A helical minibinder against a TonB C-terminal domain-containing protein

The target was a TonB C-terminal domain-containing protein from Capnocytophaga catalasegens, and the sequence used may be only one domain of it.

Target sequence: MINKLQAQVYEYHNTDVKPAFKVCEGLEEFTFECFMGEISRQVVEQMPSYEKKIGLIKGEVFATFIVNKEGKIEVSSIEGDNRLTGPASEMLANVKDIIPAKKNGQNVSVQFSMYVPFLWLK

Starting binder, 82 residues: QSPDEIAERAKKEFREETKEAKEEAKEKAKEENKEKVDEIEEYMLELLEKAVKKHEGKNADYLLMQAINNYPAYLELLLKMQ

The predicted pose of the binder on its target:
Amino acid sequence: MINKLQAQVYEYHNTDVKPAFKVCEGLEEFTFECFMGEISRQVVEQMPSYEKKIGLIKGEVFATFIVNKEGKIEVSSIEGDNRLTGPASEMLANVKDIIPAKKNGQNVSVQFSMYVPFLWLK
Amino acid sequence: QSPDEIAERAKKEFREETKEAKEEAKEKAKEENKEKVDEIEEYMLELLEKAVKKHEGKNADYLLMQAINNYPAYLELLLKMQ
């Protein structure tokens, strides 16, 4: 038996078990919104730690990323304000506690995209 | 429907969906920070409009969801930092 498809990346809807956070369990109708919302919450809570590195700039980037089979975010591409692309990539990669998606009983990678806004409250 | 019209509809829906979160944040915020609740809202609306127009009105529901998720996250950060 040969297992050949480790590199395939799935779309969210083309999985048997959706990627998830434990805090979103039981919210079947709003699972996608809750999943993306928890990523946003974890990204926003990291913003203060980057204040010294990038200062008090406003802006946004558009990131394309995967949630891999280990439940980690890998950033595939990111575009926007060049001062923010490094920080945004790191903040996304620091998102934790993701339960990976499954297809045919196996953990699989799933692709996503989102805007990451930077707004400094001081 | 034009991208401008789609953006205006999205902004109206954002205000409706976030109204309670905004009111709660203003009640909890110190007087000196109440203005910042409005400033965050204005920025979210600006980014939402920019994104809808950049994508020519496509995926407006998804962009709206992101804005609705981001606003409470920033409000929570504001309240924690005061």

The starting design met the target with its second and third helices. Helix 2 ran along the target's strands, with binder H55 against target F62 and Y115, and binder K50 and K54 paired with target E60 and E79. Helix 3 followed a helical stretch of the target from F32 to P48 and also touched its strand from S113 to P117. Both helices reached the target loop carrying L119 and L121.

All structures were computed, and every effect on binding was inferred from the scoring of those models rather than measured. Each mutant carried two binder edits and was compared with the current lead, initially the starting design.

1. L47V/Y74R ranked far worse, and no reliable binding pose was found. Binder L47 had rested on target E60 and P117, while Y74 had lain against target V44 and L119 and hydrogen-bonded to the backbone of P117 and L119. Valine has less reach, and arginine would bring a charge into nonpolar surroundings, so either edit could have been responsible.

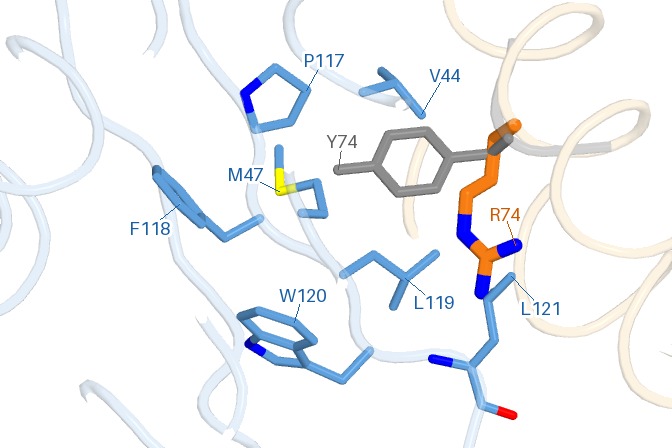
Y74R laid onto the earlier design's pose near target V44, P117 and L119, with the old side chain gray, the new one orange and target residues blue. These views use one predicted model apiece and draw its polar contacts as dashes; the description keeps to bonds found in a majority of the models.

2. With K36I/H55T, the modelled interface deteriorated sharply and its placement became uncertain. Binder K36 had hydrogen-bonded to the backbone of target L121, which an isoleucine side chain cannot do. H55 had touched target F62 and Y115 and hydrogen-bonded to the latter, and threonine was probably too short to replace its ring.

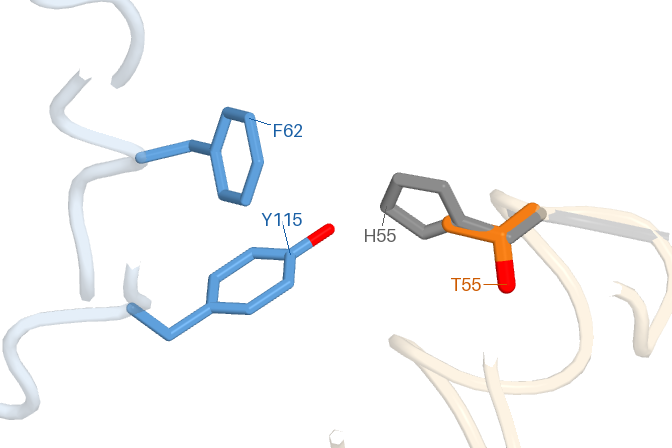
H55T laid onto the earlier design's pose beside target F62 and Y115.

3. K54R/L77M was much inferior by the score. Binder R54 kept the salt bridge to target E79 and added a hydrogen bond to Y115. M77 still met target V44 and P48 but lost L121, which suggested that the branched leucine had linked the target's helix and loop better than a flexible methionine could.

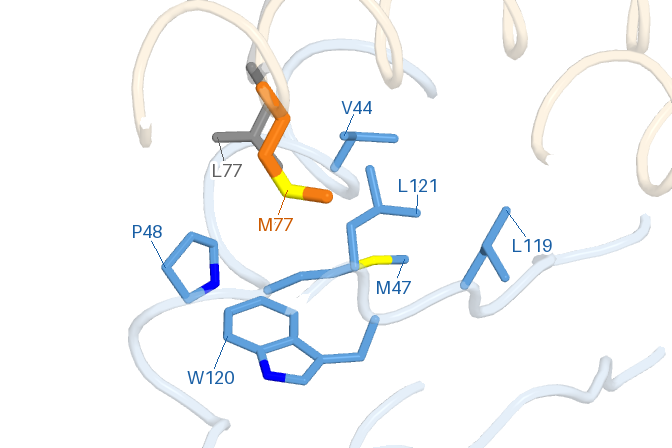
L77M among target V44, P48 and L121.

4. The predicted effect of K36G/Y62R was negative. Glycine gave up the hydrogen bond to target L121. Binder Y62 had sat against target F32 and S113 and bonded to the S113 backbone, whereas arginine only grazed them. Binder N69 also lost its bond to target E33, and a new contact between binder M81 and target P48 evidently did not compensate.

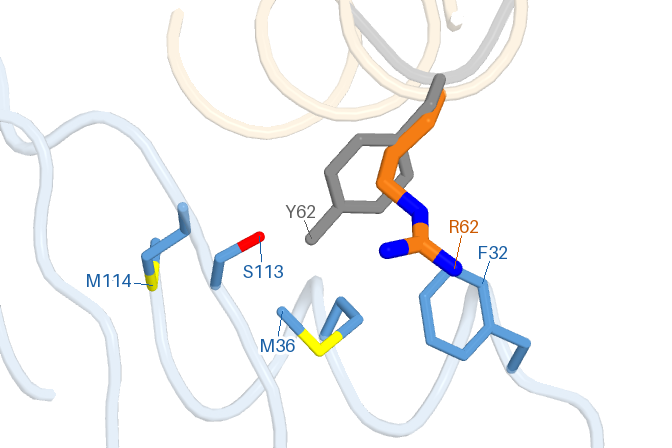
Y62R near target F32, M36 and S113.

5. H55N/L77V was expected to hurt binding severely, and the complex could not be modelled with confidence. Asparagine can form hydrogen bonds but lacks the ring that had met target F62 and Y115. Valine stays nonpolar but may have been too short to span target V44, P48 and L121.

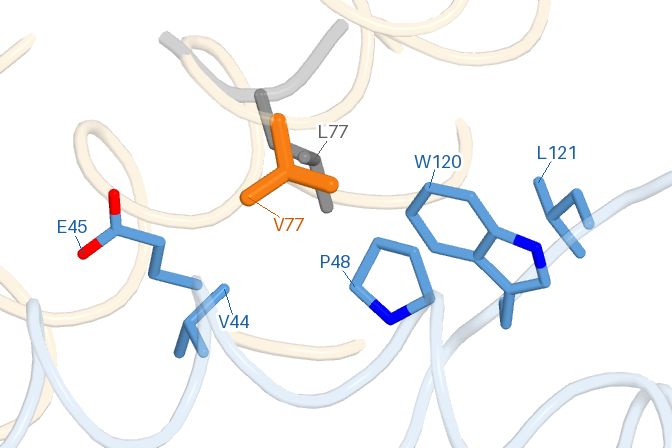
L77V with target V44, P48 and L121.

6. Y62L/Y74V ranked far below the current lead, with no dependable pose. The edits removed the aromatic rings facing target F32 and target V44 and L119, along with both tyrosines' bonds to the target backbone. Smaller aliphatic side chains presumably covered these surfaces poorly.

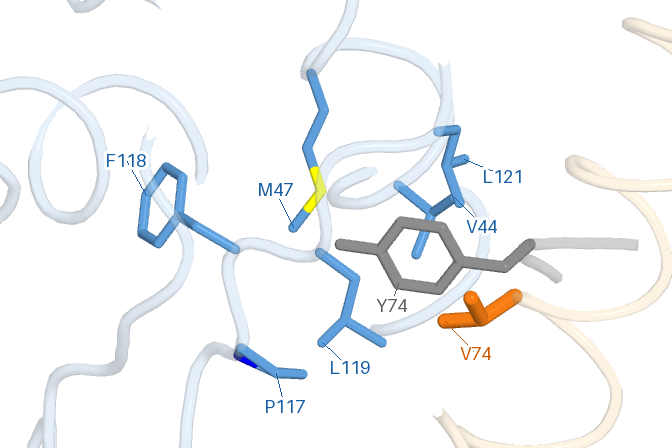
Y74V near target V44, P117 and L119.

7. For L63M/A73F, the predicted effect was strongly negative. Binder M63 kept the contact with target Y115, and F73 extended alanine's contact with target V44 to G37, S40 and R41. However, binder H55 lost its bond to target Y115, and binder N70 left target P117. A bulky ring so close to the target helix may have wedged the partners out of position.

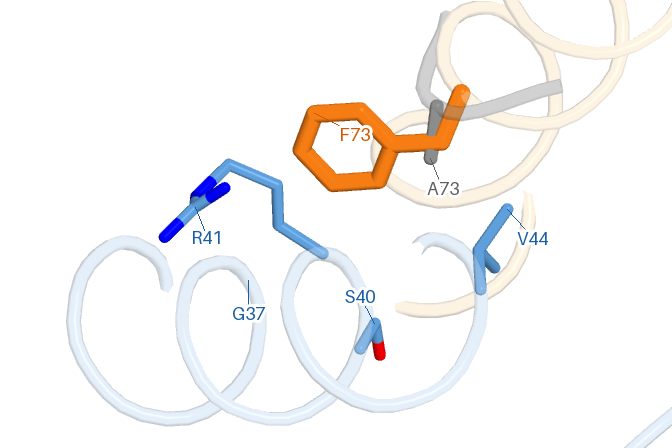
A73F against target G37, S40, R41 and V44.

8. Q66E/N69Y was inferior by the score. Binder E66 retained glutamine's contact with target M114 and its bond to the Y115 backbone. Y69 stayed on target G37 and exchanged a bond to the backbone of target E33 for packing and a hydrogen bond with that residue. These contacts did not explain the decline, though partly burying a new charge at 66 may have been costly.

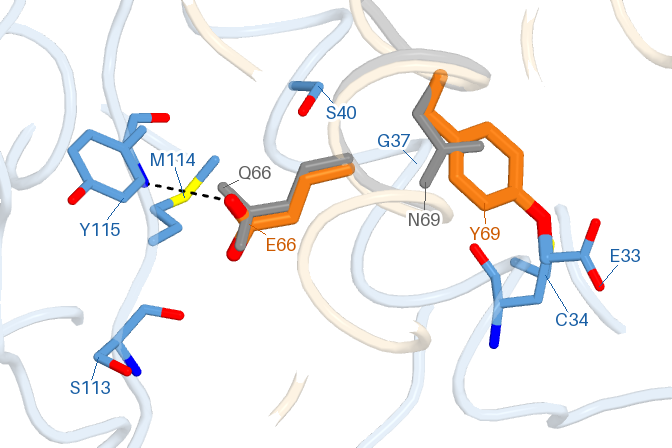
Q66E and N69Y with target E33, G37, M114 and Y115.

9. With N70L/Y74F, the modelled interface improved, and this mutant became the current lead. Binder L70 gave up the hydrogen bond to target S40 but stayed on P117. F74 lost tyrosine's backbone bonds, kept target V44 and L119, and now lay against M47 and P117 too. Binder K36 and M81 gained packing with target L121 and P48, respectively. Nonpolar coverage appeared to suit this patch better than the former polar groups, although neither edit was tested alone.

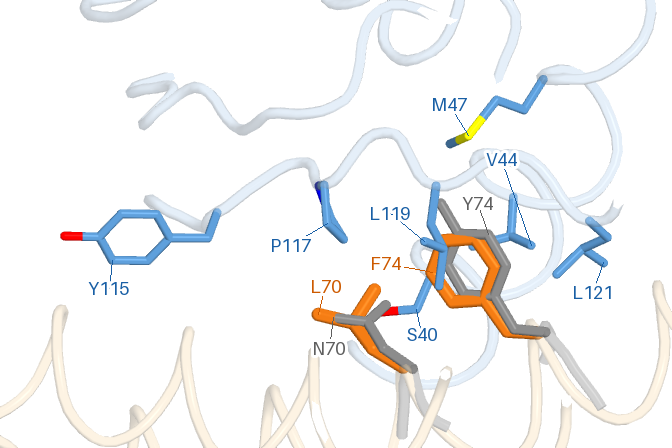
N70L and Y74F among target S40, V44, M47, P117 and L119.

10. L70Q/L78V ranked much worse than the new lead. Binder Q70 remained on target P117 and added a bond to the Y115 backbone, while the shortened V78 hardly reached target L121. The extra bond apparently could not repay returning an amide to a nonpolar patch, loosening the hold on the loop, or both.

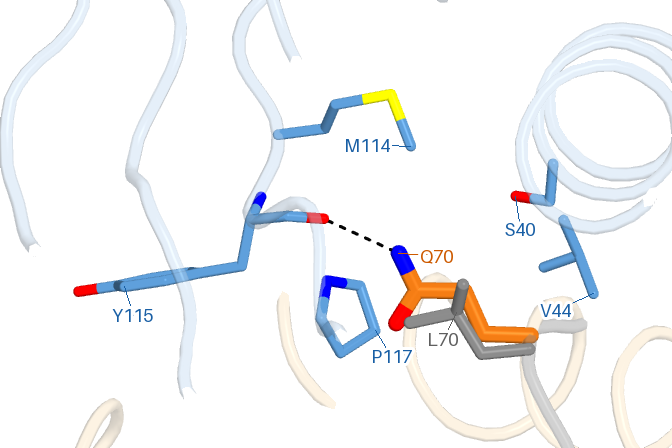
L70Q near target Y115 and P117.

11. Q66S/M81L was expected to hurt binding. Binder Q66 had touched target M114 and bonded to the Y115 backbone, but serine made no lasting contact. L81 only brushed target P48, where methionine had packed. Both replacements seemed to lack reach.

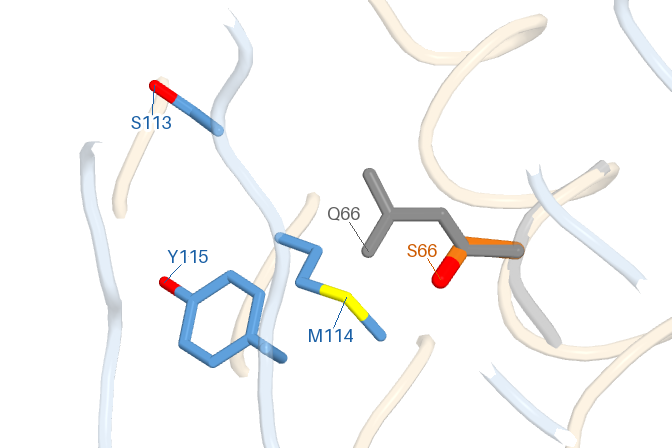
Q66S opposite target S113, M114 and Y115.

12. The modelled interface deteriorated greatly with L70V/L77M. Binder V70 still touched target P117, but M77 again lost target L121. Binder K36 traded its packing on L121 for a bond to the backbone of target K122, binder K54 regained its salt bridge to target E79, and binder N69 lost its bond to target E33. The parallel with mutant 3 cast suspicion on methionine at 77.

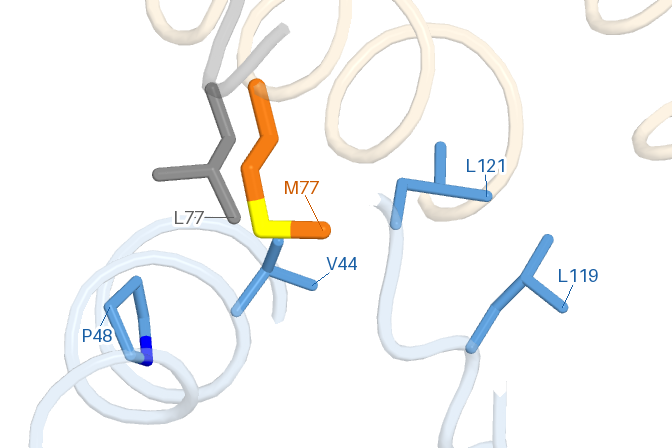
L77M with target V44, P48, L119 and L121.

13. L47I/L77A was far inferior by the score. Binder I47 held target Y115 and P117 but lost E60. A77 touched target L119 in place of V44, P48 and L121. Although binder K54 paired with target E79, binder K36, F74 and M81 lost contact with target L121, L119 and P48, respectively. Removing leucine's bulk at 77 probably loosened this whole end of the interface.

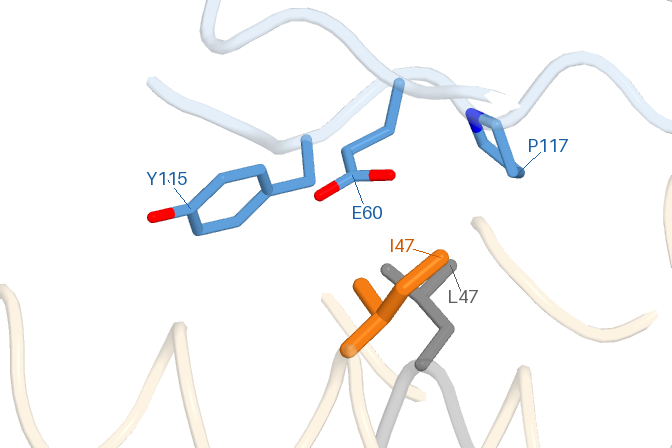
L47I beside target E60, Y115 and P117.

14. A51V/L77F had a large negative predicted effect. Binder V51 met target Y115 as alanine had, and binder K50 gained packing on target E60. F77 kept target V44 and P48 but touched E45 instead of L121, while binder K36 and M81 came away from target L121 and P48. A larger side chain thus also missed L121, suggesting that shape mattered at 77 as well as hydrophobicity.

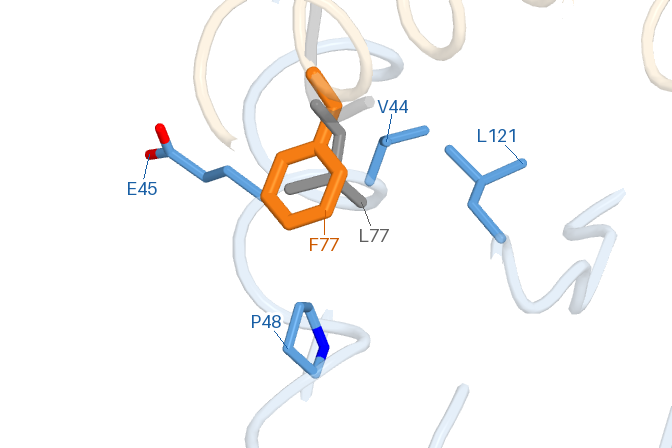
L77F among target V44, E45, P48 and L121.

15. I68K/P72I ranked better and was carried forward as the current lead. Neither original residue had held a steady contact. Binder K68 formed a salt bridge with target E33, and binder A73 gained contact with target S40. I72 made no steady contact either, but replacing a proline may have regularized helix 3. The gain could have come from the charge pair, the helix or both.

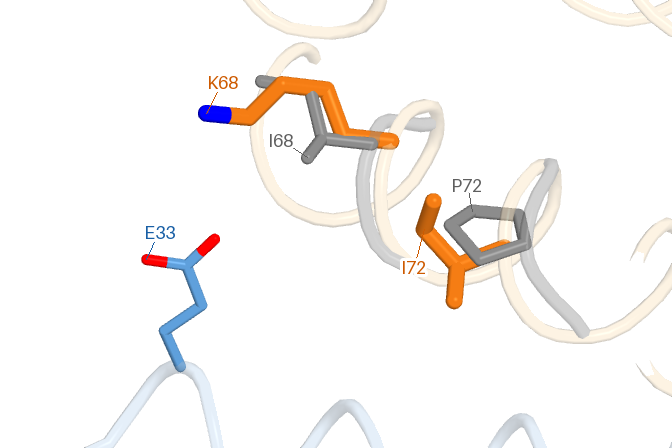
I68K and P72I with target E33.

16. L70F/M81L ranked about level with the current lead, which was retained. Binder F70 spread from target P117 onto S40, V44 and M114. Meanwhile L81 again scarcely met target P48, and binder A73 lost target S40. There was room for a ring at 70, but any benefit may have been cancelled by these losses.

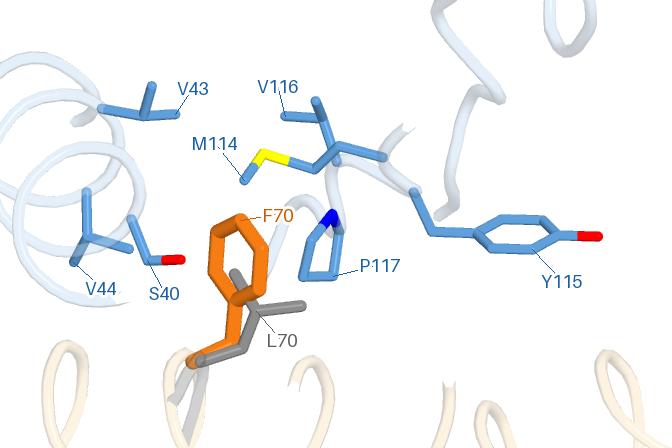
L70F among target S40, V44, M114 and P117.

17. Q66N/L70W left the score essentially unchanged, and the current lead stayed. Binder Q66 had been bonding to the backbone of target S113 and Y115 and touching M114, whereas the shorter asparagine made only glancing contacts. W70 covered target S40, V43, V44, M114, V116 and P117 and itself bonded to the Y115 backbone, so it may have made up for what was lost at 66.

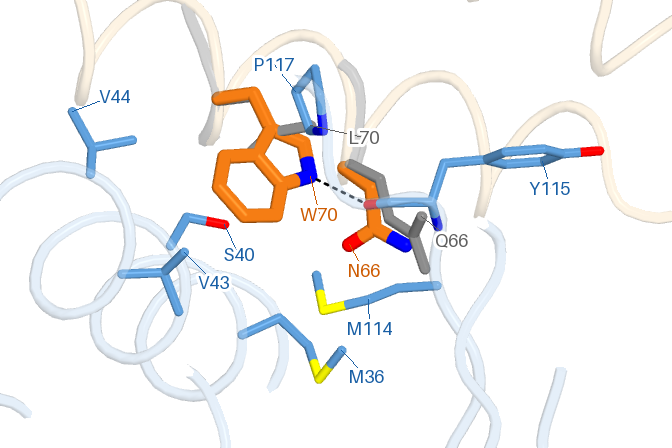
Q66N and L70W with target S40, V44, M114, Y115 and P117.

18. For L63N/K80P, the predicted effect was negative. Binder N63 barely kept leucine's contact with target Y115, and binder H55 lost its packing on target F62 and Y115. Binder A73 also left target S40. K80 had only skimmed target E45, so any harm from proline more likely came from disturbing the end of helix 3.

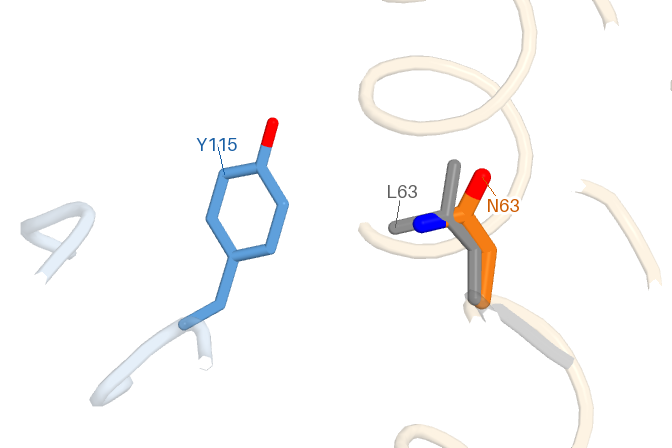
L63N beside target Y115.

The best design was mutant 15, carrying I68K/N70L/P72I/Y74F. It ranked far better than the starting design, and its interface was predicted with confidence.

Final binder: QSPDEIAERAKKEFREETKEAKEEAKEKAKEENKEKVDEIEEYMLELLEKAVKKHEGKNADYLLMQAKNLYIAFLELLLKMQ

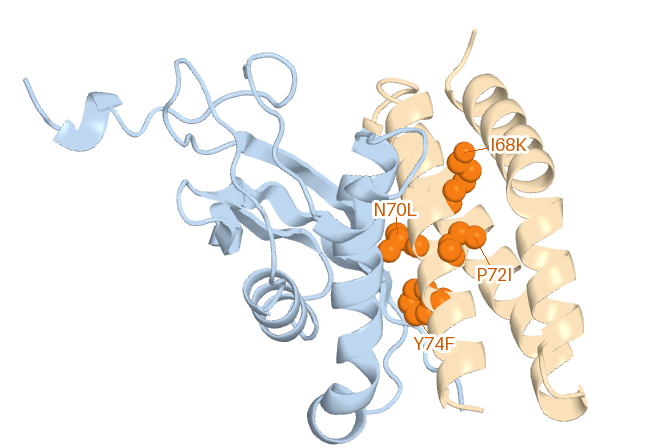
The whole final complex, with the target pale blue, the binder pale orange and the side chains that differ from the start as orange spheres.

The predictions favored a binder that covers the nonpolar surface formed by target V44, M47, P48, P117, L119 and L121, although paired edits leave each position's share uncertain. They preferred leucine at binder 77, where every replacement came with a large decline, and phenylalanine at 74, supported by L78 and M81. Position 70 suited leucine and appeared to accept large aromatic rings, while mutants with glutamine or valine there fared poorly.

Around target Y115, the models favored keeping binder L47, A51, H55 and L63, with Y62 against target F32 and a side chain as long as glutamine at 66 to reach the strand backbone, unless tryptophan at 70 supplied a bond there. Lysines at binder 50, 54 and 68 complemented target E60, E79 and E33. The predictions argued against bulk at 73, a charged or small residue at 74, loss of the rings at 55 and 62, and proline in helix 3. Added contacts or hydrogen bonds were no guarantee of a better rank, particularly when packing elsewhere was lost.